Variants of a nanobody against a DinB-like protein

The target is a DinB-like domain-containing protein from Streptomyces.

Target sequence: MNDPTATVTERSAEQLLRLEELVGILTDAQYVHRPRDASGIAPHVRHCVDHYSAILAGADSGTVDYDRRTRGGVLERDRGAALARLANVRTRVSTMPPRALGYPVEVLTVVGADGAVARTRSTVGRELLFVSHHAVHHLAMIAPIARSLGVPVPPDFGYAPATLAAGAGPAPA

Starting nanobody, numbered sequentially along the chain: QLQLVESGGGLVQAGGSMRLSCAASHNVLPSEMGWHRQAPGKQRELVAKIRDGITNYADSVKGRFTISRDNTKNTVYLQMNSLKVEDTAVYYCAAGLLLFNKTYWGQGTQVTVSS

In silico complex, binder last:
């Protein structure tokens, strides 16, 4: 018998797993490479890590803040550090007790260019699904960068699960 | 690209012990890793697998074999105790990568258990 709440943690961790596996096959140079007029792979990895870290911290504290000001730093410069952090975050997601998914959290969101902050109510499980869906955007941005560097990236990398389930993803290879 | 290299096989007497190692060329820590074996004239069968510290064993080896992983060395081990002649086979390391929806295999290492 499958526990639906265990499926939430499993599916949320799978986006991290795909990202971790991709970063694992890059060279250090490929990870830190910066295209002339675009973000490289490393900033997208950091964004994913930051979002998952925010919900993990929020599961402990009751407050989730996705709008932290973080940029540049070891996750963007050091592939080994990124791999270690991805593994840590993925393990914490995959080992989260199913009942923790129901814990209430308050989500802080910047809602205006003037820096105005809204507070909304949610649950750990709902936010974990949001974070895993948000990661799809970053995977979709990573895919063309990685391919331009000669990295073998599967055609379905960066597609939302609902898109793949509906058959609207890339043609089979 | 991903390469898996097995080592540690050889000849051992029944009742003895042997440890197999599998070194991966890439970080496979998040992936499901395992050992399979193929005896002469038989199909390849799962022996043991591990993911995130959770292990699974074929009934024929439970209590005798232990799979483990050293995350710092990107290496998976199979400790085989109380070996039987029936354990004679080529042992293959495997890694399942979700990214490629694919299983990667090593070259295999021969284990021969003599009576």
């Amino acid at each position: 018998m499958n526990d639906p709440t265990a499926t939430v943690t499993e599916r949320s961790a799978e986006q991290l797993l795909r990202l971790e596996e991709l970063v694992g096959i890059l060279t250090d140079a490929q990870y830190v490479h910066r295209p002339r007029d675009a973000s490289g792979i490393a900033p997208h990895v950091r964004h994913c890590v930051d979002h998952y870290s925010a919900i993990l911290a929020g599961a402990d504290s009751g407050t989730v803040d996705y709008d932290r000001r973080t940029r540049g730093g070891v996750l963007e410069r050091d592939r080994g550090a990124a791999l270690a952090r991805l593994a840590n975050v993925r393990t914490r997601v995959s080992t989260m007790p199913p009942r923790a998914l129901g814990y209430p959290v308050e989500v802080l969101t910047v809602v205006g260019a003037d820096g105005a902050v809204a507070r909304t109510r949610s649950t750990v499980g709902r936010e974990l699904l949001f974070v895993s869906h948000h990661a799809v955007h970053h995977l979709a941005m990573i895919a063309p960068i990685a391919r331009s560097l000669g990295v073998p990236v599967p055609p379905d990398f960066g597609y939302a699960p609902a898109t793949l389930a509906a058959g609207a993803g890339p043609a089979p290879a | 690209q991903l390469q898996l290299v097995e080592s540690g096989g050889g000849l051992v007497q029944a009742g003895g012990s042997m440890r197999l190692s599998c070194a991966a060329s890439h970080n496979v820590l998040p992936s499901e890793m395992g050992w399979h074996r193929q005896a002469p004239g038989k199909q390849r069968e799962l022996v043991a697998k591990i993911r995130d510290g959770i292990t699974n064993y074929a009934d024929s080896v439970k209590g005798r074999f232990t799979i483990s992983r050293d995350n710092t060395k990107n290496t998976v081990y199979l400790q085989m105790n109380s070996l039987k002649v029936e354990d004679t086979a080529v042992y293959y390391c495997a890694a399942g990568l979700l990214l490629f929806n694919k299983t990667y295999w090593g070259q295999g290492t021969q284990v021969t258990v003599s009576s």

All structures and binding outcomes here are computed, not measured.

The binder's F100, in CDR3, rests against target I25, P152 and P154. What does the swap F100L do?

Prediction: A large loss, so the starting design remains the baseline. The variant has no reliable modelled position on the target. Leucine is still hydrophobic, but probably cannot replace a flat aromatic face against the proline rings.

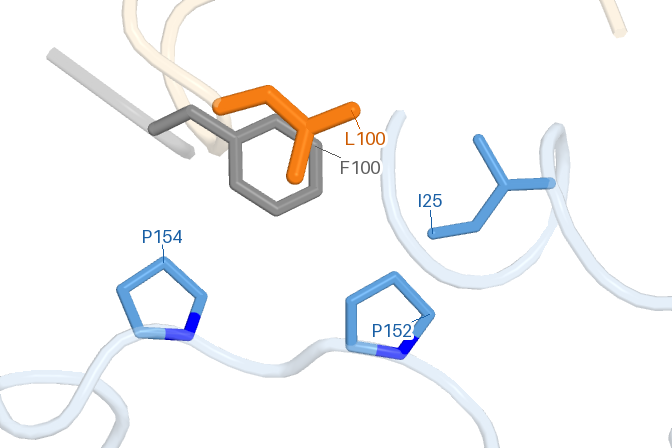
F100L beside target I25, P152 and P154, with the old side chain gray, the new one orange and target residues blue. Here and below, any dashes link polar atoms that lie close in one sampled model; the description keeps to bonds found in a majority of the models.

Its CDR3 neighbour L99 contacts target E21, L22, P154 and F157, with a backbone hydrogen bond to E21. How does L99I compare?

Prediction: It is predicted to bind far worse, and its placement becomes uncertain. Isoleucine matches leucine in size but branches nearer the backbone, which suggests that shape matters at this spot between target helix and loop.

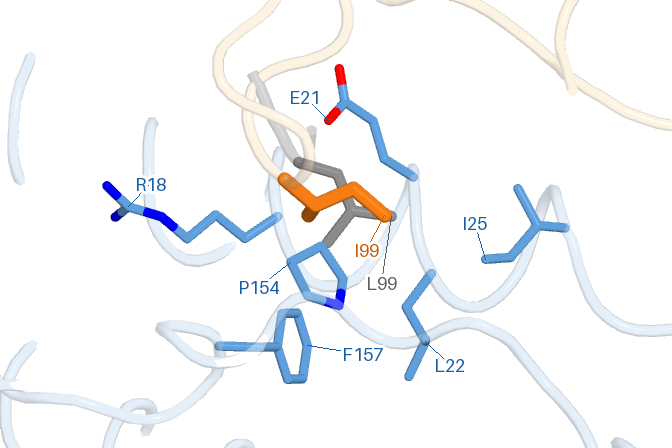
L99I among target E21, L22, P154 and F157.

In CDR3, L98 lies along target E14, L17 and R18 and makes backbone hydrogen bonds to R18 and E21. What if L98Y is paired with F100M, at the target's prolines?

Prediction: The pair is expected to be very harmful. No dependable complex emerges. Losing the ring at 100 is a plausible cause, though the effect of tyrosine at 98 cannot be separated from it.

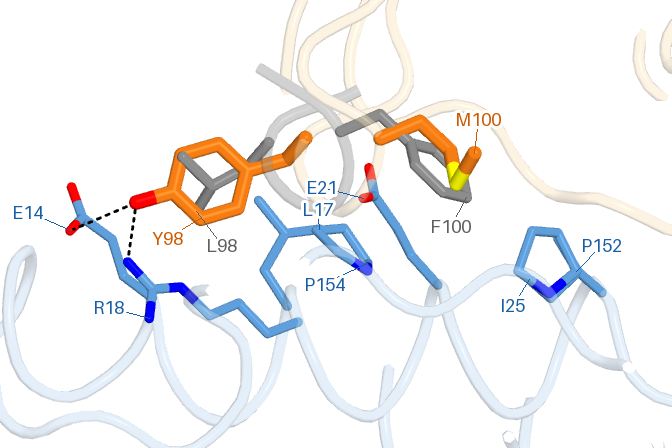
L98Y and F100M with target E14, L17, R18, P152 and P154.

S31, in CDR1, hydrogen-bonds to target E21. What follows from S31Y?

Prediction: The swap is predicted to weaken binding, and the nanobody's position is left in doubt. Tyrosine keeps a hydroxyl, but probably holds it too far out to serve the same glutamate.

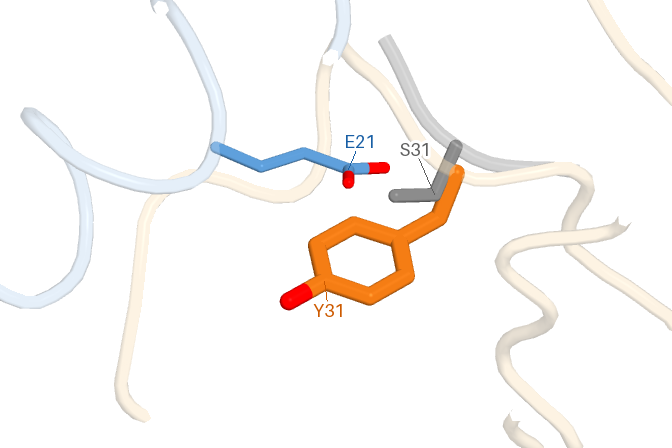
S31Y near target E21, with the variant laid onto the baseline's pose.

H26 in CDR1 has no consistent target contact, while the binder's L99 sits against target E21, L22, P154 and F157. How do H26F and L99R fare together?

Prediction: This is a large predicted loss, with no trustworthy pose. Putting a charge among hydrophobic target residues seems the likelier problem, although neither swap is isolated.

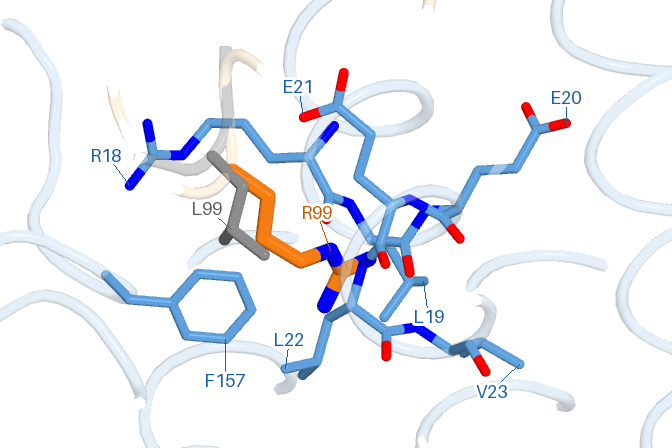
L99R overlaid on the baseline's pose, near target E21, L22 and F157.

L29, also in CDR1, makes no steady contact with the target. Does L29V matter?

Prediction: It is predicted to bind better and becomes the baseline. V29 grazes target E20, A87 and R90. The binder's N27 now meets target L83, while its S31 loses the hydrogen bond to E21. The smaller side chain may let CDR1 settle differently, but these contacts do not clearly explain the gain.

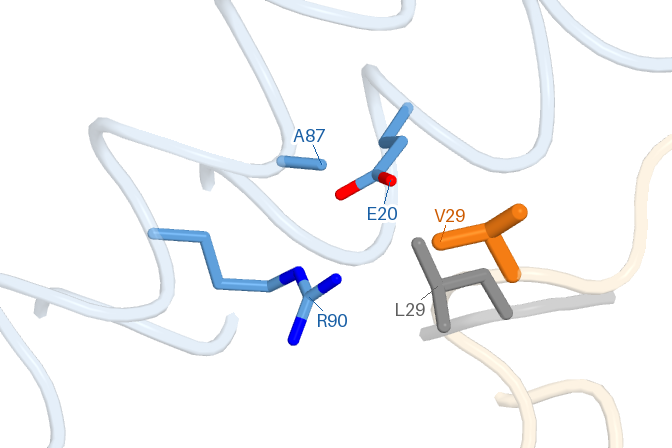
L29V with target E20, A87 and R90.

P30 in CDR1 leans on target L17 and E20, R51 in CDR2 just reaches L17, and F100 in CDR3 covers the target's prolines. What comes of P30V, R51V and F100W?

Prediction: Binding is predicted to weaken greatly. The model cannot place the variant with confidence, so no contacts show which swap is responsible.

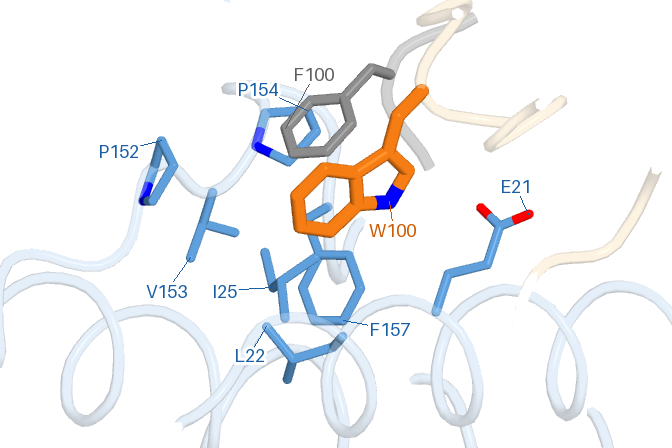
F100W with target I25, P152, P154 and F157.

The binder's P30 contacts target L17 and E20. In CDR3, G96 brushes target E21, and L98 spans target E14, L17 and R18. What about P30G, G96A and L98R?

Prediction: A predicted gain, and all three swaps enter the baseline. R98 forms a salt bridge with target E14, while G30 and A96 touch the target only lightly. Binder S31 regains its bond to E21, and R98 and L99 add backbone hydrogen bonds to target R18, though F100 leaves target I25. Either the charge pair or a reseating of the loops could be responsible.

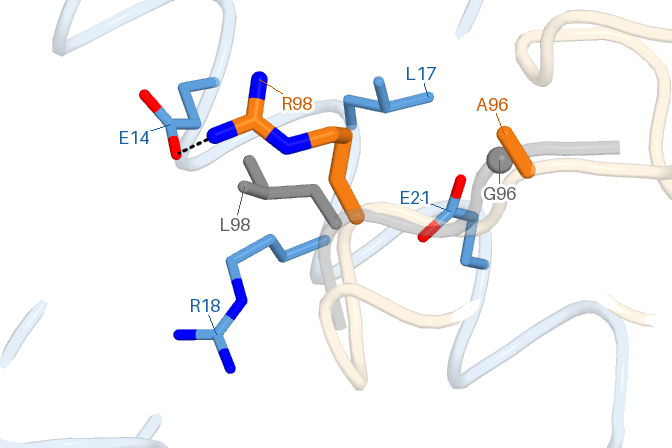
L98R and G96A along target E14, L17, R18 and E21.

In this baseline, the binder's F100 lies on target P152, V153 and P154. How does F100L do in this setting?

Prediction: It is again predicted to be very harmful, with no settled pose. The other changes evidently do not make up for the missing ring.

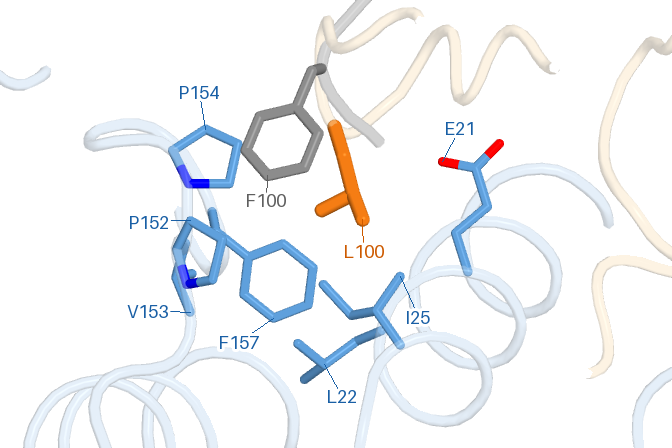
F100L beside target P152, V153 and P154.

The binder's R98 pairs with target E14 and contacts L17, and its F100 faces the target's proline loop. What is the effect of R98V with F100Y?

Prediction: The pair is predicted to strengthen binding and is carried into the baseline. V98 gives up the salt bridge but fits against target E14, L17 and R18, keeping the backbone bond to E21. Y100 stays on both prolines and hydrogen-bonds to the backbone of target P152. That added bond is a plausible source of the gain, though valine may contribute.

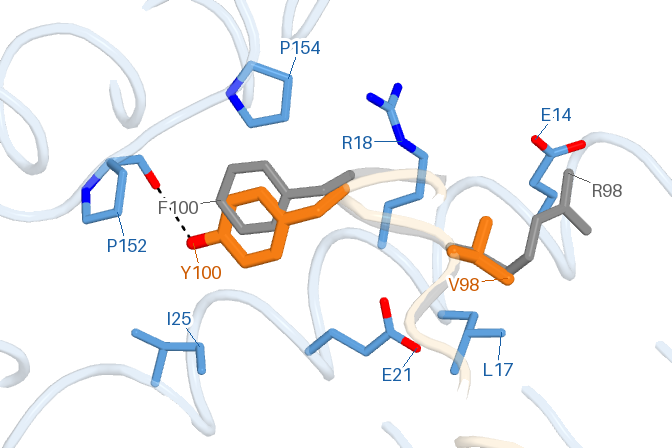
R98V and F100Y with target E14, L17, R18, P152 and P154.

R51 in CDR2 skims target L17, and L99 in CDR3 nestles among target R18, E21, L22, P154 and F157. What happens with R51L and L99F?

Prediction: The variant is predicted to bind worse. L51 has no lasting contact, whereas F99 additionally reaches target I25 and V153, and binder Y100 also meets I25. The broader contact does not explain the loss. The ring may fit awkwardly, or the arginine's charge may have suited the target's acidic helix.

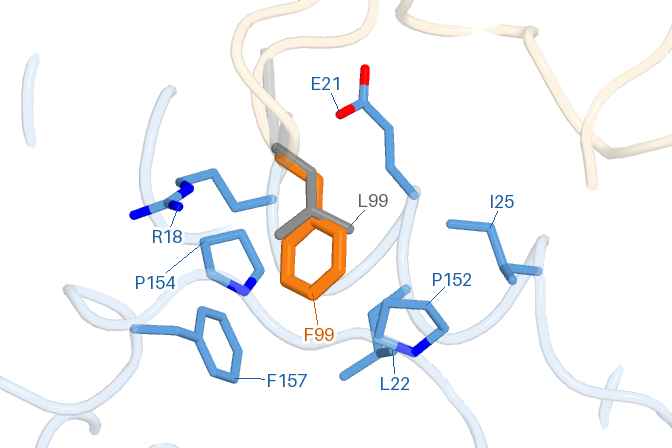
L99F among target R18, E21, L22, I25, P154 and F157.

In CDR1, N27 rests on target L83 and V29 lightly touches target E20. Where do N27W and V29Y leave the design?

Prediction: They are predicted to be harmless but no improvement, so the baseline stands. W27 keeps the contact with target L83 and hydrogen-bonds to E20, and Y29 lies against target A87. This part of the interface appears to accept large rings without rewarding them.

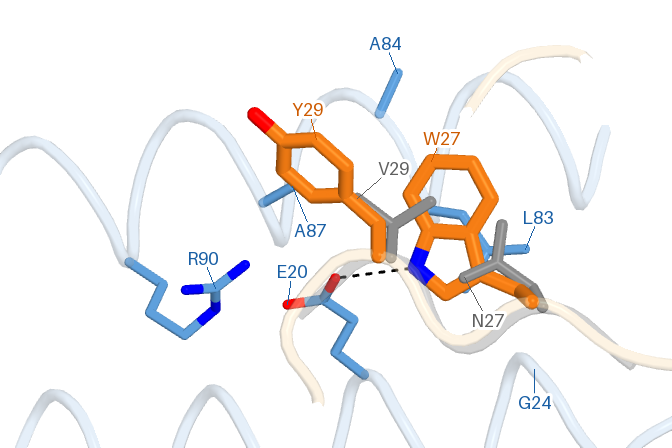
N27W and V29Y near target E20, L83 and A87.

The binder's Y100 covers target P152 and P154 and hydrogen-bonds to the P152 backbone. How does Y100W compare?

Prediction: A predicted loss. W100 contacts target P152, V153 and P154, but the hydrogen bond is gone, and binder L99 no longer presses on target R18. Tyrosine's hydroxyl seems to be worth more here than a larger ring.

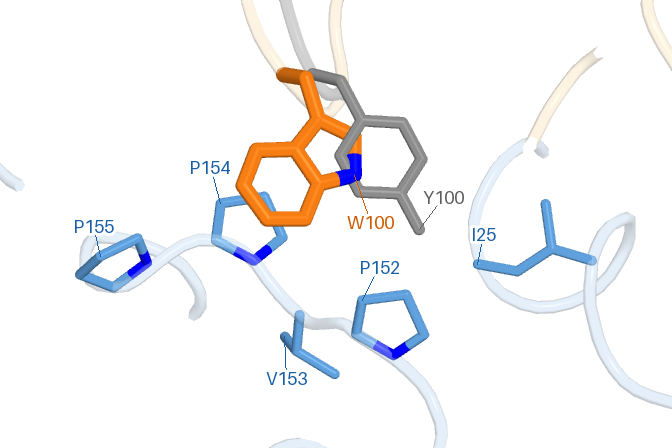
Y100W against target P152, V153 and P154.

G30 in CDR1 has only glancing contact with target L17, E20 and R90, and L97 in CDR3 leans on target E21. What do G30A and L97H bring?

Prediction: They are predicted to weaken binding sharply. A30 sits against target L17 and E20, and H97 still meets E21, so the contacts offer no clear cause. Glycine's backbone freedom or leucine's nonpolar shape may be missed.

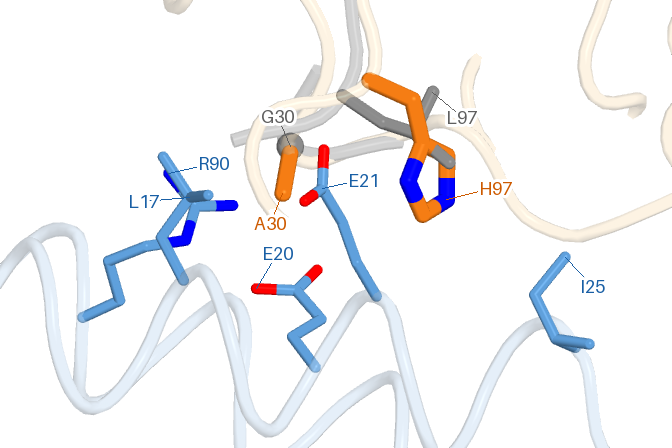
G30A and L97H with target L17, E20, E21 and R90.

The binder's H26 now rests on target I25, its G30 grazes target L17, E20 and R90, and its Y100 bonds to the target's proline loop. What results from H26S, G30Q and Y100F?

Prediction: Binding is expected to be far worse. S26 hardly reaches target I25, Q30 presses on target L17, E20 and E21, and binder N27 shifts from target L83 to G24. F100 picks up target I25 but cannot make the hydrogen bond. A displaced CDR1 may compound the loss of the hydroxyl.

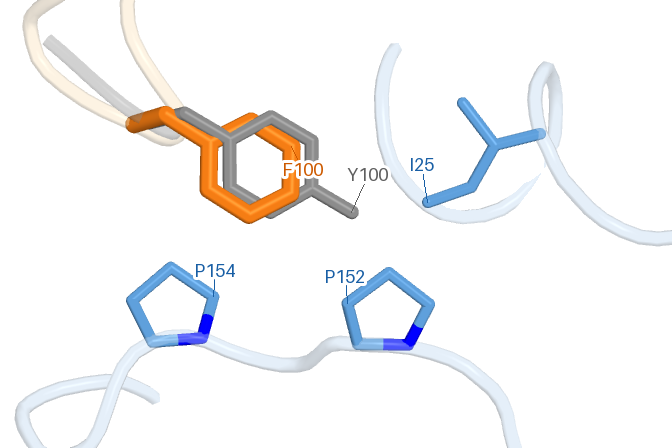
Y100F beside target I25, P152 and P154.

The binder's R51 brushes target L17, its L97 contacts target E21, and its V98 lies along target E14, L17 and R18. How do R51M, L97Y and V98H fare?

Prediction: A large predicted loss, without a reliable pose. Adjacent rings might crowd CDR3 off the target helix, but no single swap can be blamed.

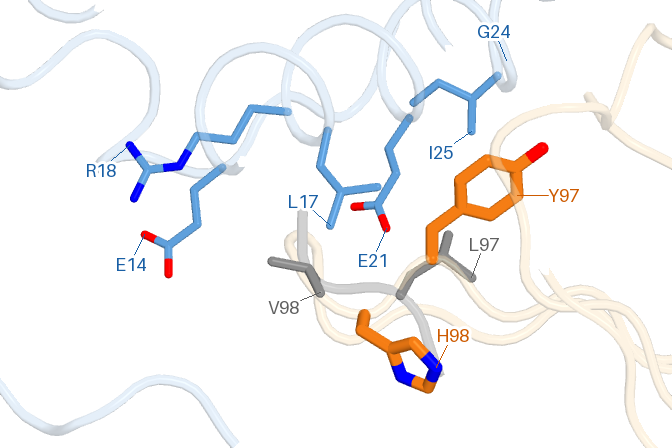
V98H and L97Y along target E14, L17, R18 and E21.

S31 in the baseline's CDR1 hydrogen-bonds to target E21. What if S31K puts a positive charge there?

Prediction: The swap is predicted to be very harmful, and the modelled complex becomes uncertain. Lysine could in principle pair with glutamate, but its result and tyrosine's together suggest room for only a short side chain.

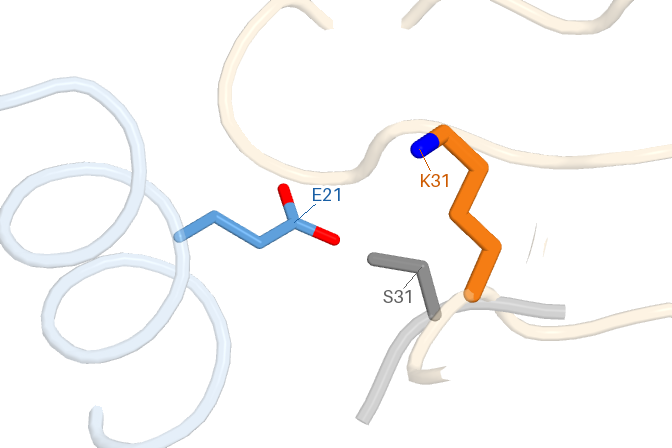
S31K near target E21.

In CDR3, V98 contacts target E14, L17 and R18, Y100 bonds to target P152, and N101 has no regular partner on the target. What do V98R, Y100F and N101S do?

Prediction: The variant is predicted to bind worse. R98 restores the salt bridge to target E14, F100 keeps the prolines without the hydrogen bond, and S101 stays clear of the target. This agrees with the earlier preference for valine and tyrosine as a pair.

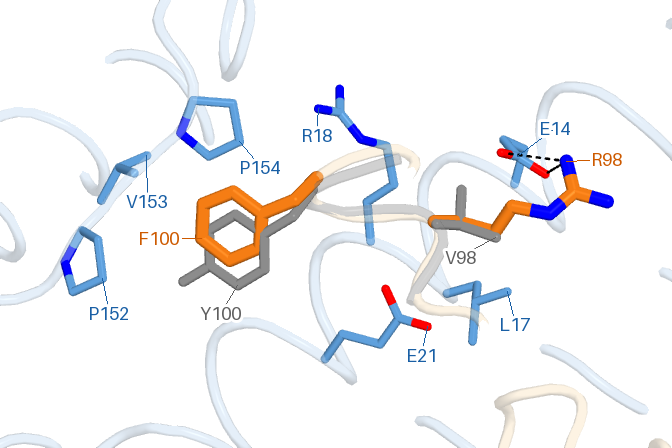
V98R and Y100F with target E14, R18, P152 and P154.

The best design carries L29V, P30G, G96A, L98V and F100Y, and is predicted to bind far better than the start.

Its sequence: QLQLVESGGGLVQAGGSMRLSCAASHNVVGSEMGWHRQAPGKQRELVAKIRDGITNYADSVKGRFTISRDNTKNTVYLQMNSLKVEDTAVYYCAAALVLYNKTYWGQGTQVTVSS

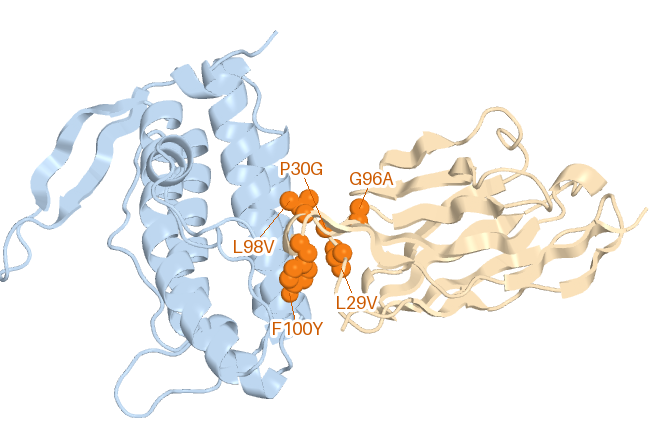
The whole final complex, with the target pale blue, the binder pale orange and side chains that differ from the start as orange spheres.

The predictions favor a binder whose CDR3 residues 97 to 100 bridge the target's helix around E21 and its loop from P152 to F157. Binder position 100 does best with an aromatic ring on the prolines, preferably tyrosine with its hydrogen bond. Leucine is favored at 99. Leucine at 97 and valine at 98 appear to suit the helix, although both are judged only in combined swaps.

Elsewhere on the binder, the predictions favor a small hydrogen-bonding serine at 31 facing target E21, valine over leucine at 29 and, less certainly, glycine at 30. Binder D52 forms a salt bridge with target R90, but its importance is untested. They argue against removing the ring at 100, branching near the backbone at 99 or lengthening the side chain at 31, and extra contacts or a salt bridge do not by themselves ensure better predicted binding.